A surface that mixes exposed backbone, nonpolar side chains and acidic groups sets a binder a chemical problem: it must cover the greasy parts while repaying each polar group for the water it loses. Such a site, formed by helices and a short strand on a tellurite resistance TerB family protein from Chitinilyticum, was the target for a nanobody. All structures and effects described here came from prediction, and none from a binding measurement.

Target sequence: MGLLDKAFGLVTKTNDESVQGAFVNLCIAAAGADGCVSNQEGRSIMTYIARLKMFDEINDGKLEKLFDKAFATLESKGALELVKLGAGGIPKELRPTAFACVADIVLADGELEDDEKEVLERIVTALELDQATAVSIIEVMLIKNKM

Starting nanobody: DVQLVESGGGLVQAGGSLRVSCAASGRTSNLFSMGWFRQAPGKEREFVAAISWWSDTTYYADSVKGRFTISRDSAKNTVYLQMNSLKPEDTAVYYCAASEKYHYGGFKSPEYRDYWGQGTQVTVSS

Backbone model:
């Protein structure tokens, strides 16, 4: 059995709108680690997300409404609840994938700020993700994003 | 970089209606939200209403809910506040405000607004 056969066996796809919303919640919670999210930053995240297989059939306005709902949840329930709602909505088999995408977004400049580290740690805990797996994902993203 | 200009204030009898508007100009493509605050003499500036620039989701202070309606015309970069069933307690200078960022708890906080208009006076007589 080849090394790549095991890795390709981990690839899954879902278009479930509740999973889409949960993932957007995680992205917004992570992006707002310093207490705010600019419109430009939010638009950049939206562009990233629109390229994911999970979102390839979403229409133009639907994704914007998922983002606005995430911001409304922050306003009414706070950041901790947004992390819990996001993580709770991600199926177990997709949790490493969700964390990898969030880490890719947060670490796009190749650096890990203290606020970002704290939020990523909370997401790992909420996803019940194996810590060695989470560390490996972060290391790969730091390597990838040095450019 | 963004300039906000309010208009439409004035004197109105209690129970009446008034519409104020706020035109935004400059680098408006980066706006996250716009909204309205008001300040009565001797009081702190308080939240009235806001609208998300991402969608038409609207937010209202409890004291105006059901009486005031915020809306926007994206083609004109203009936000409107329709004020119905006005009371003397609604008398204030009404300020348009905008932000390029969401801050936690931030639609209602005057300290997180990036841009302010000059204000327009609304006076409600008994």
């Amino acid at each position: 059995m080849g090394l790549l056969d095991k890795a390709f066996g981990l690839v899954t796809k879902t278009n479930d709108e509740s999973v889409q919303g949960a993932f957007v919640n995680l992205c917004i919670a992570a992006a707002g680690a310093d207490g705010c999210v600019s419109n430009q930053e939010g638009r950049s995240i939206m562009t990233y997300i629109a390229r994911l297989k999970m979102f390839d059939e979403i229409n133009d306005g639907k994704l914007e409404k998922l983002f606005d709902k995430a911001f409304a949840t922050l306003e009414s329930k706070g950041a901790l609840e947004l992390v819990k709602l996001g993580a709770g909505g991600i199926p177990k088999e997709l949790r490493p994938t969700a964390f990898a995408c969030v880490a890719d977004i947060v670490l796009a400049d190749g650096e890990l700020e203290d606020d970002e580290k704290e939020v990523l740690e909370r997401i790992v805990t909420a996803l019940e993700l194996d810590q060695a797996t989470a560390v490996s994902i972060i290391e790969v993203m730091l390597i990838k994003n040095k450019m | 970089d963004v300039q906000l200009v309010e208009s439409g204030g004035g004197l109105v009898q209690a129970g009446g209606s008034l519409r104020v508007s706020c035109a935004a100009s400059g680098r408006t493509s980066n706006l996250f939200s716009m909204g309205w605050f008001r300040q009565a003499p001797g009081k702190e500036r308080e939240f009235v209403a806001a609208i998300s620039w991402w969608s038409d989701t609207t937010y209202y202070a409890d004291s105006v809910k059901g009486r005031f309606t915020i809306s926007r015309d994206s083609a004109k970069n203009t936000v409107y506040l329709q004020m119905n069933s006005l009371k003397p307690e609604d008398t204030a200078v009404y300020y348009c405000a905008a932000s390029e960022k969401y801050h936690y708890g931030g639609f209602k906080s005057p300290e997180y607004r990036d841009y302010w208009g000059q204000g327009t006076q609304v006076t409600v007589s008994s």

Numbering runs sequentially along each chain, not by an antibody scheme. Mutations always belong to the binder, and the residues they contact to the target.

The first design combined S52F, E100S and Y104D. In CDR2, Ser52 had hydrogen-bonded to Asp68. In CDR3, Glu100 had paired backbones with Asn39, and Tyr104 had bonded to the Gly32 and Gly35 backbones while resting against Leu74 and Ala79. Computed binding went down sharply, leaving no reliable pose. Removing a donor for Asp68 and bringing a charge near Leu74 could both have been costly.

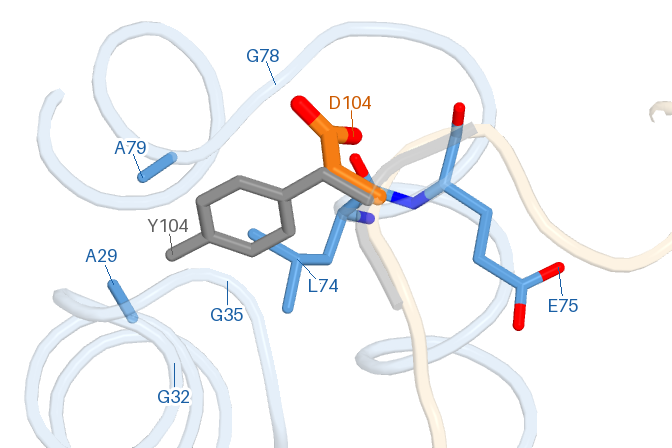
Y104D near the target's Gly35, Leu74 and Glu75, with the old side chain gray, the new one orange and target residues blue. The close-ups each come from a single predicted structure, whose polar contacts are dashed; the text goes by what most predictions agree on, which may be fewer bonds.

S52T and T57S altered two CDR2 hydroxyl residues, both bonded to Asp68. This design underperformed the start in silico and could not be placed with confidence. Both hydroxyls survived, so the shape around them probably mattered.

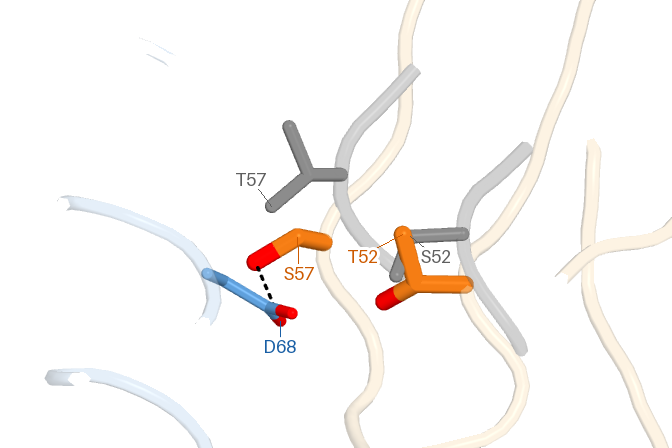
S52T and T57S beside the target's Asp68.

N30Y replaced a CDR1 residue that grazed Asn39, and G106R a CDR3 glycine whose backbone bonded to Glu75. The pair was predicted to be damaging, with an uncertain pose. Arginine might have complemented Glu75, but perhaps the loop needed glycine's flexibility.

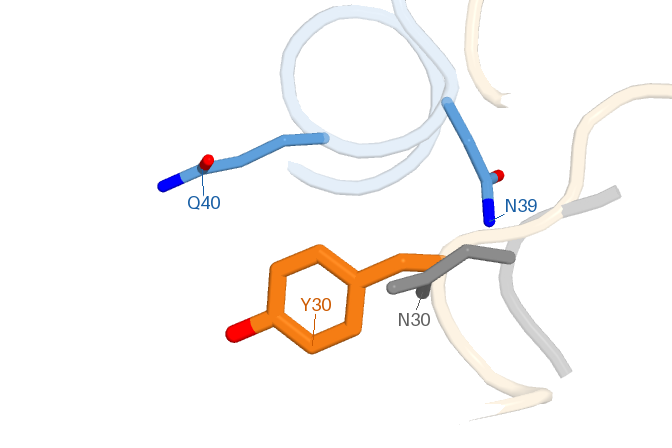
N30Y near the target's Asn39 and Gln40.

Next came S55G and Y102F. Ser55 had bonded to Asp68, while Tyr102 had paired backbones with Val37, lain against Phe71 and Leu74, and hydrogen-bonded to Glu75. The modelled interaction got much stronger, making this the best design so far. Phe102 kept the backbone pairing and packed against Val37, Phe71, Leu74 and Glu75. Gly55 only brushed Asp68, but the binder's Asp56 backbone now bonded to it and Trp54 gained contact with Glu64 and Asp68, although Tyr104 lost some contacts. A wholly nonpolar ring may have suited the patch, or glycine may have let CDR2 settle closer.

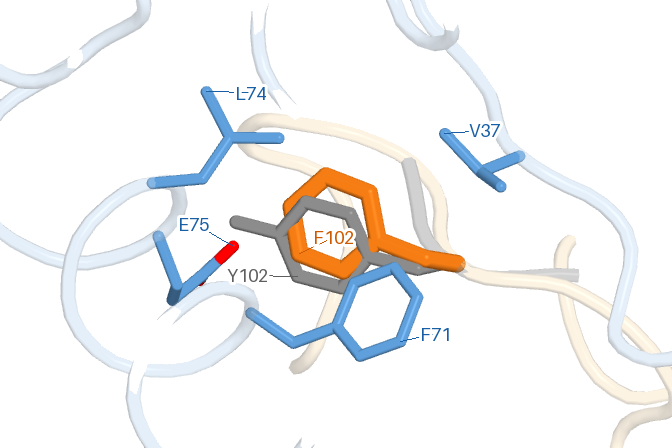
Y102F among the target's Val37, Phe71, Leu74 and Glu75.

On that new background, S52R, G55S and E100D changed the serine bonded to Asp68, the glycine beside it and the residue paired with Asn39. The result was far less likely to bind, by the model, and had no dependable pose. Despite its complementary charge, arginine may have been too large for the serine's place.

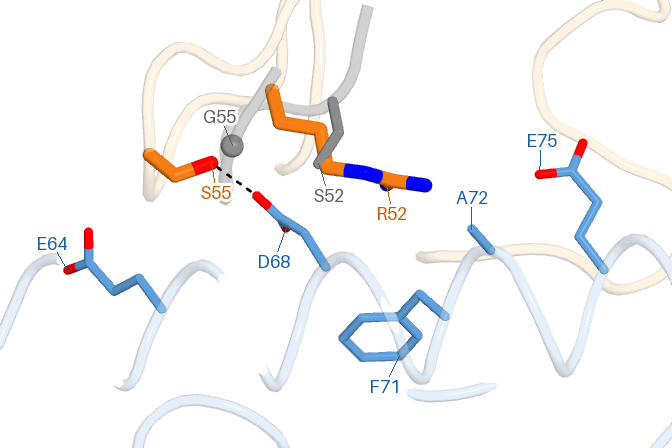
S52R and G55S near the target's Glu64, Asp68 and Phe71.

Another design carried N30S, W54M and H103Y. Asn30 had skimmed Asn39 and His103 had touched Cys36, while Trp54 had bonded to Asn39 and spread across Gly42, Arg43, Met46, Glu64, Phe67, Asp68 and Phe71. It underperformed badly in silico. Ser30 and Tyr103 kept their predecessors' contacts, but Met54 reached only Met46, Glu64 and Asp68, and the binder's Thr57 lost its bonds to Asp68. A thin, flexible chain was probably a poor substitute for the broad indole.

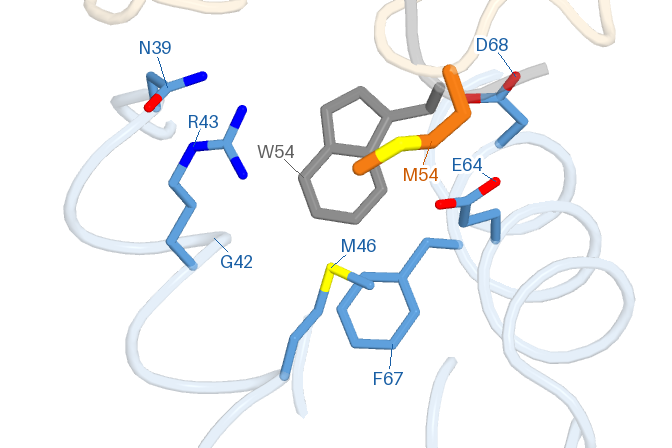
W54M facing the target's Asn39, Met46, Phe67 and Asp68.

F32S, made alone, removed a CDR1 ring that had leaned on Phe71. Computed binding fell steeply, and no convincing pose remained. Serine presumably left a gap where the aromatic side chains had met.

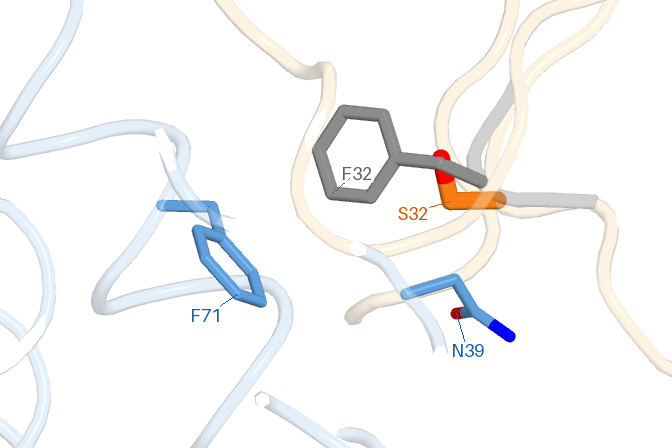
F32S laid onto the earlier design's pose, near the target's Asn39 and Phe71.

T57S was then tested by itself, at a threonine that held Asp68 through both backbone and side chain. It was predicted to be tolerated, with essentially no change, and was not carried forward. Ser57 kept both bonds, so the methyl group seemed dispensable. This cast suspicion on S52T in the earlier pair, although the background had differed.

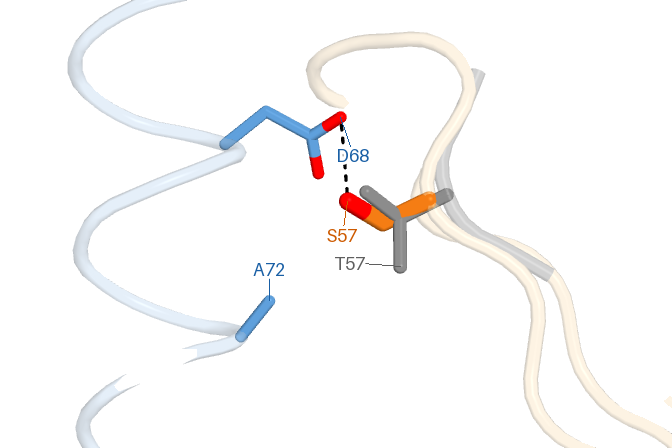
T57S beside the target's Asp68 and Ala72.

Y104I changed a tyrosine that now paired backbones with Gly35 and lay against Leu74, Glu75 and Gly78. The design outperformed its parent in silico and became the best so far. Ile104 preserved the pairing and packed on Gly35 and Leu74. A compact, β-branched residue may have favored the extended backbone needed there while still offering a nonpolar surface.

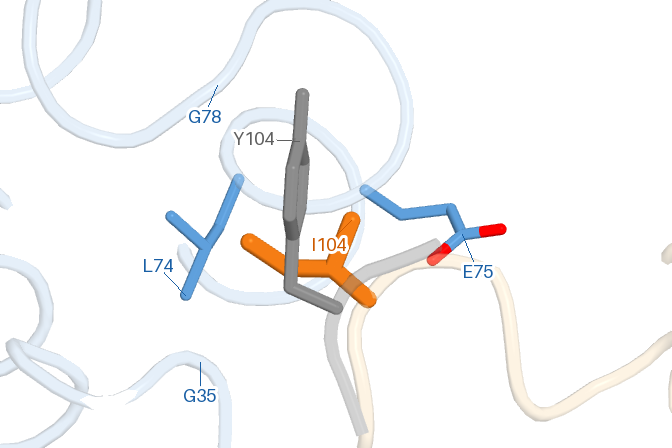
Y104I near the target's Gly35, Leu74, Glu75 and Gly78.

F32Y and S52L followed, at the ring touching Asn39 and Phe71 and the hydroxyl bonded to Asp68. The modelled interaction got much weaker, and its geometry was uncertain. Leucine could not supply the hydrogen bond, and tyrosine's hydroxyl may have crowded the ring's niche.

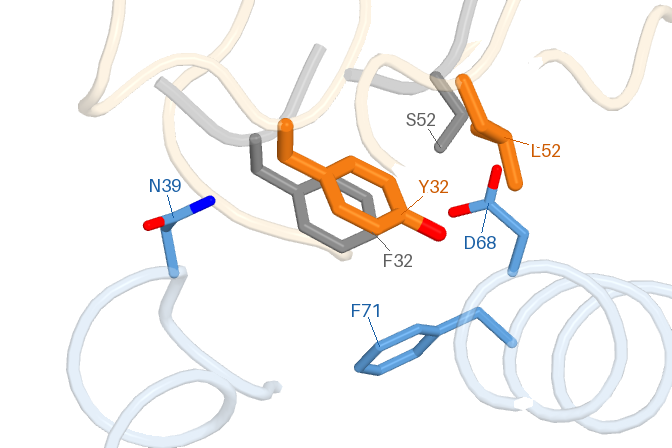
F32Y and S52L near the target's Asn39, Asp68 and Phe71.

Within CDR1, L31G removed a side chain at the fringe of Asn39, and F32N replaced the ring against Asn39 and Phe71. Together they were predicted to be severely damaging, with no trustworthy pose. The result echoed F32S, though glycine could also have loosened the loop.

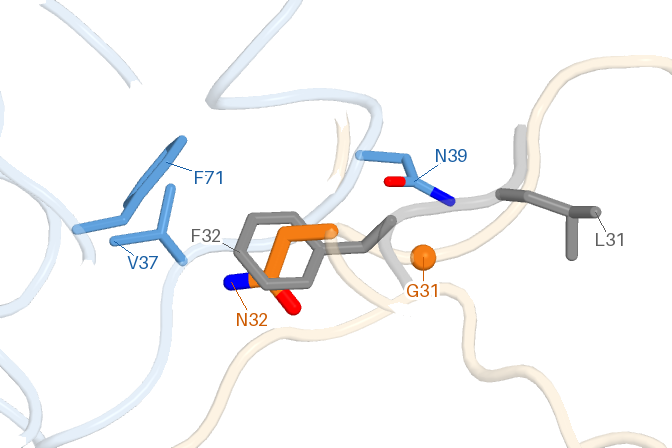
L31G and F32N near the target's Val37, Asn39 and Phe71.

W54I and T57H replaced the indole spanning the target's helices and the threonine bonded to Asp68. Computed binding dropped a long way, and the model found no clear placement. Isoleucine probably covered too little surface, and histidine may not have fitted where a small hydroxyl had.

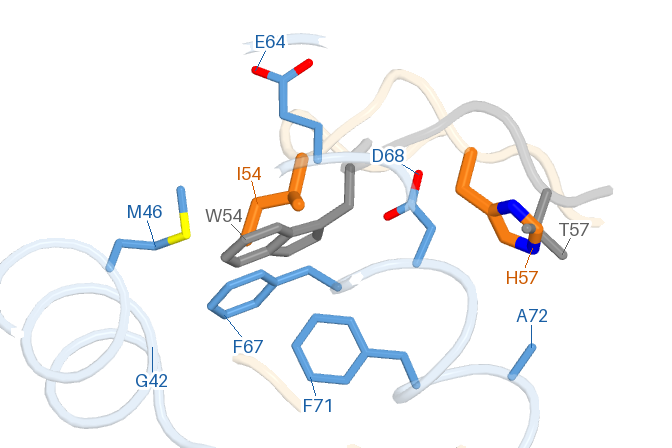
W54I and T57H near the target's Met46, Phe67, Asp68 and Phe71.

L31I, K108Y and R113Y came as a group. Leu31 had only grazed Asn39, and neither CDR3 residue had made steady contact. This design was more likely to bind, by the model, and became the best so far. Ile31 still grazed Asn39, Tyr108 just reached Glu75 and Tyr113 made no lasting contact, so the contacts did not explain the gain.

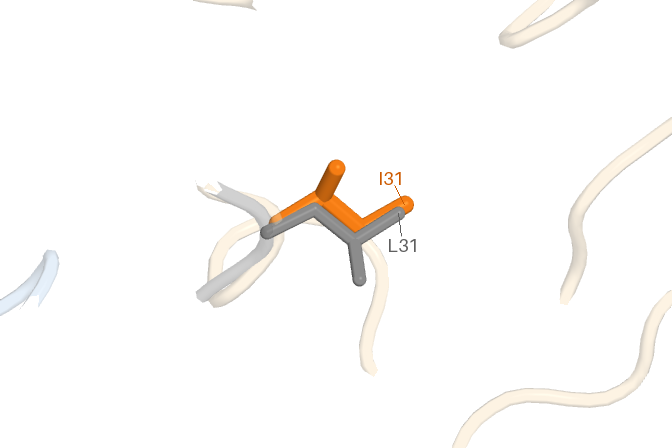
L31I, with no target residue close enough to be drawn.

S29L changed a CDR1 residue whose backbone bonded to Asn39, and F102D the ring nestled among Gly35, Val37, Phe71, Leu74 and Glu75. The design underperformed heavily in silico and lacked a credible pose. Burying a carboxylate in a nonpolar patch beside Glu75 was a plausible cause.

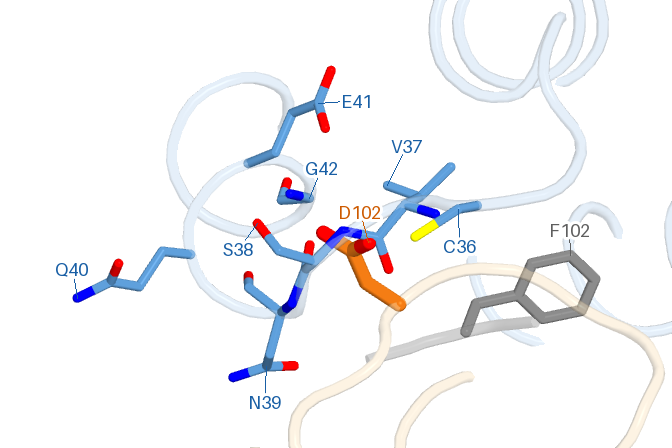
F102D laid onto the earlier design's pose, near the target's Cys36, Val37 and Asn39.

The single mutation G105I targeted a CDR3 glycine whose backbone bonded to Glu75. It was predicted to be highly damaging, and the pose became unreliable. A branched side chain probably either clashed or forbade the backbone conformation that made the bond.

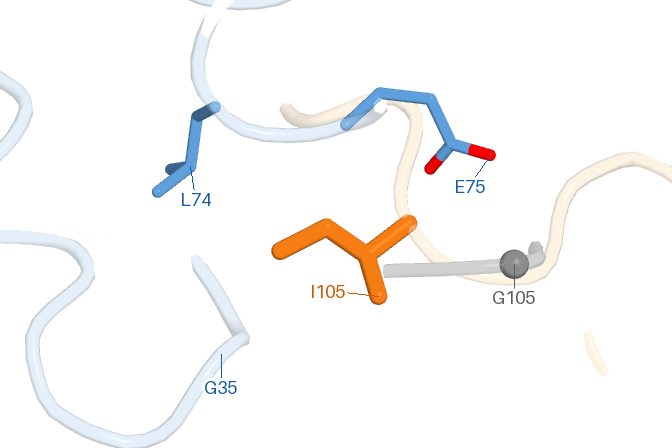
G105I laid onto the earlier design's pose, near the target's Gly35, Leu74 and Glu75.

G55Q, D56S and F102Y altered the glycine brushing Asp68, the neighbor bonded to it through its backbone, and the ring against Phe71 and Leu74. The modelled interaction weakened greatly, with no settled pose. Both positions from the first improvement had changed again, so their roles remained entangled.

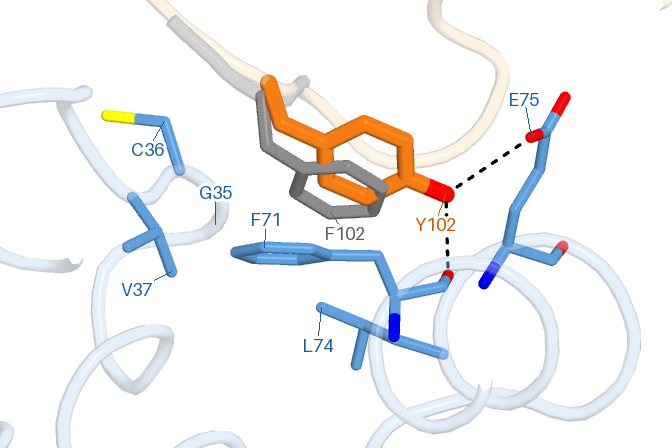
F102Y near the target's Val37, Phe71, Leu74 and Glu75.

F102L and I104Y changed the two residues that paired backbones with Val37 and Gly35, the former also covering Phe71 and Leu74. The design was much less likely to bind, by the model, and its placement was doubtful. It undid a favorable mutation, and leucine may have filled the patch less well than a flat ring.

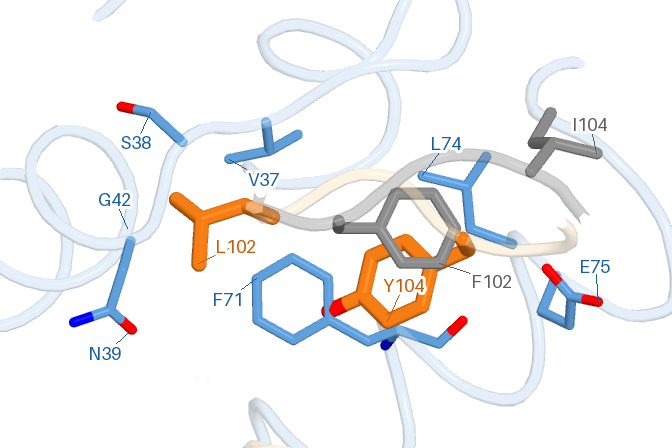
F102L and I104Y laid onto the earlier design's pose, near the target's Val37, Phe71 and Leu74.

E100H, F102Y and Y108K changed the residue paired with Asn39, the ring against Phe71 and Leu74, and the tyrosine at the edge of Glu75. Computed binding went down markedly. His100 kept its backbone bond and Tyr102 regained a hydrogen bond to Glu75, but Lys108 made no steady contact and the binder's Asp56 lost its bond to Asp68. The restored hydroxyl may not have repaid its desolvation, though it could not be blamed alone.

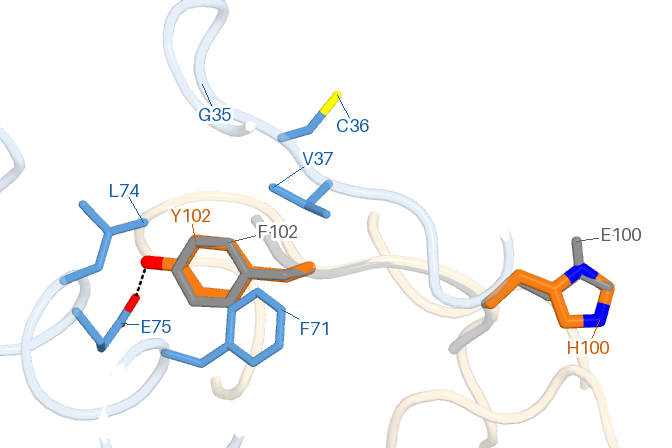
F102Y and E100H near the target's Val37, Phe71, Leu74 and Glu75.

The best design overall carried L31I, S55G, Y102F, Y104I, K108Y and R113Y. It had a confidently predicted interface and far outperformed the start in silico.

Its sequence: DVQLVESGGGLVQAGGSLRVSCAASGRTSNIFSMGWFRQAPGKEREFVAAISWWGDTTYYADSVKGRFTISRDSAKNTVYLQMNSLKPEDTAVYYCAASEKFHIGGFYSPEYYDYWGQGTQVTVSS

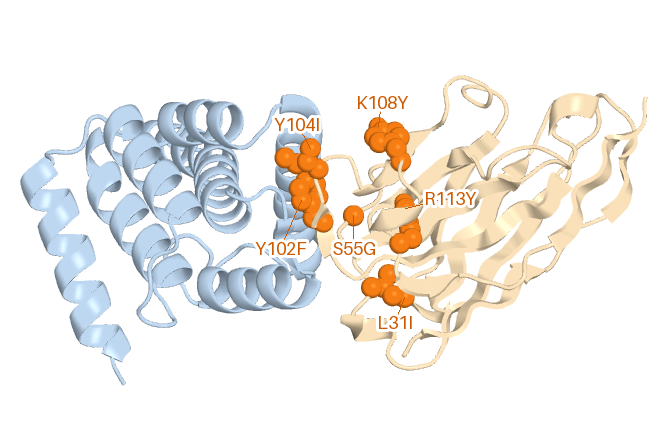
The whole complex, with the target pale blue, the binder pale orange and side chains that differ from the start as orange spheres.

The predictions favored a binder that used CDR3 backbone at positions 100, 102 and 104 to pair with the target's Asn39, Val37 and Gly35, with a compact nonpolar side chain at 104. They favored aromatic cover around the target's Phe71, supplied by the binder's Phe32, Trp54 and Phe102. The target's Asp68 was best met by the binder's Ser52, a small hydroxyl residue at 57 and backbone beside Gly55, and its Glu75 by the backbone of the binder's Gly105. The changes to avoid were shrinking those aromatic residues, adding bulk at 52 or 105, and putting acidic groups at 102 or 104, although only the warnings about 32 and 105 rested on single mutations.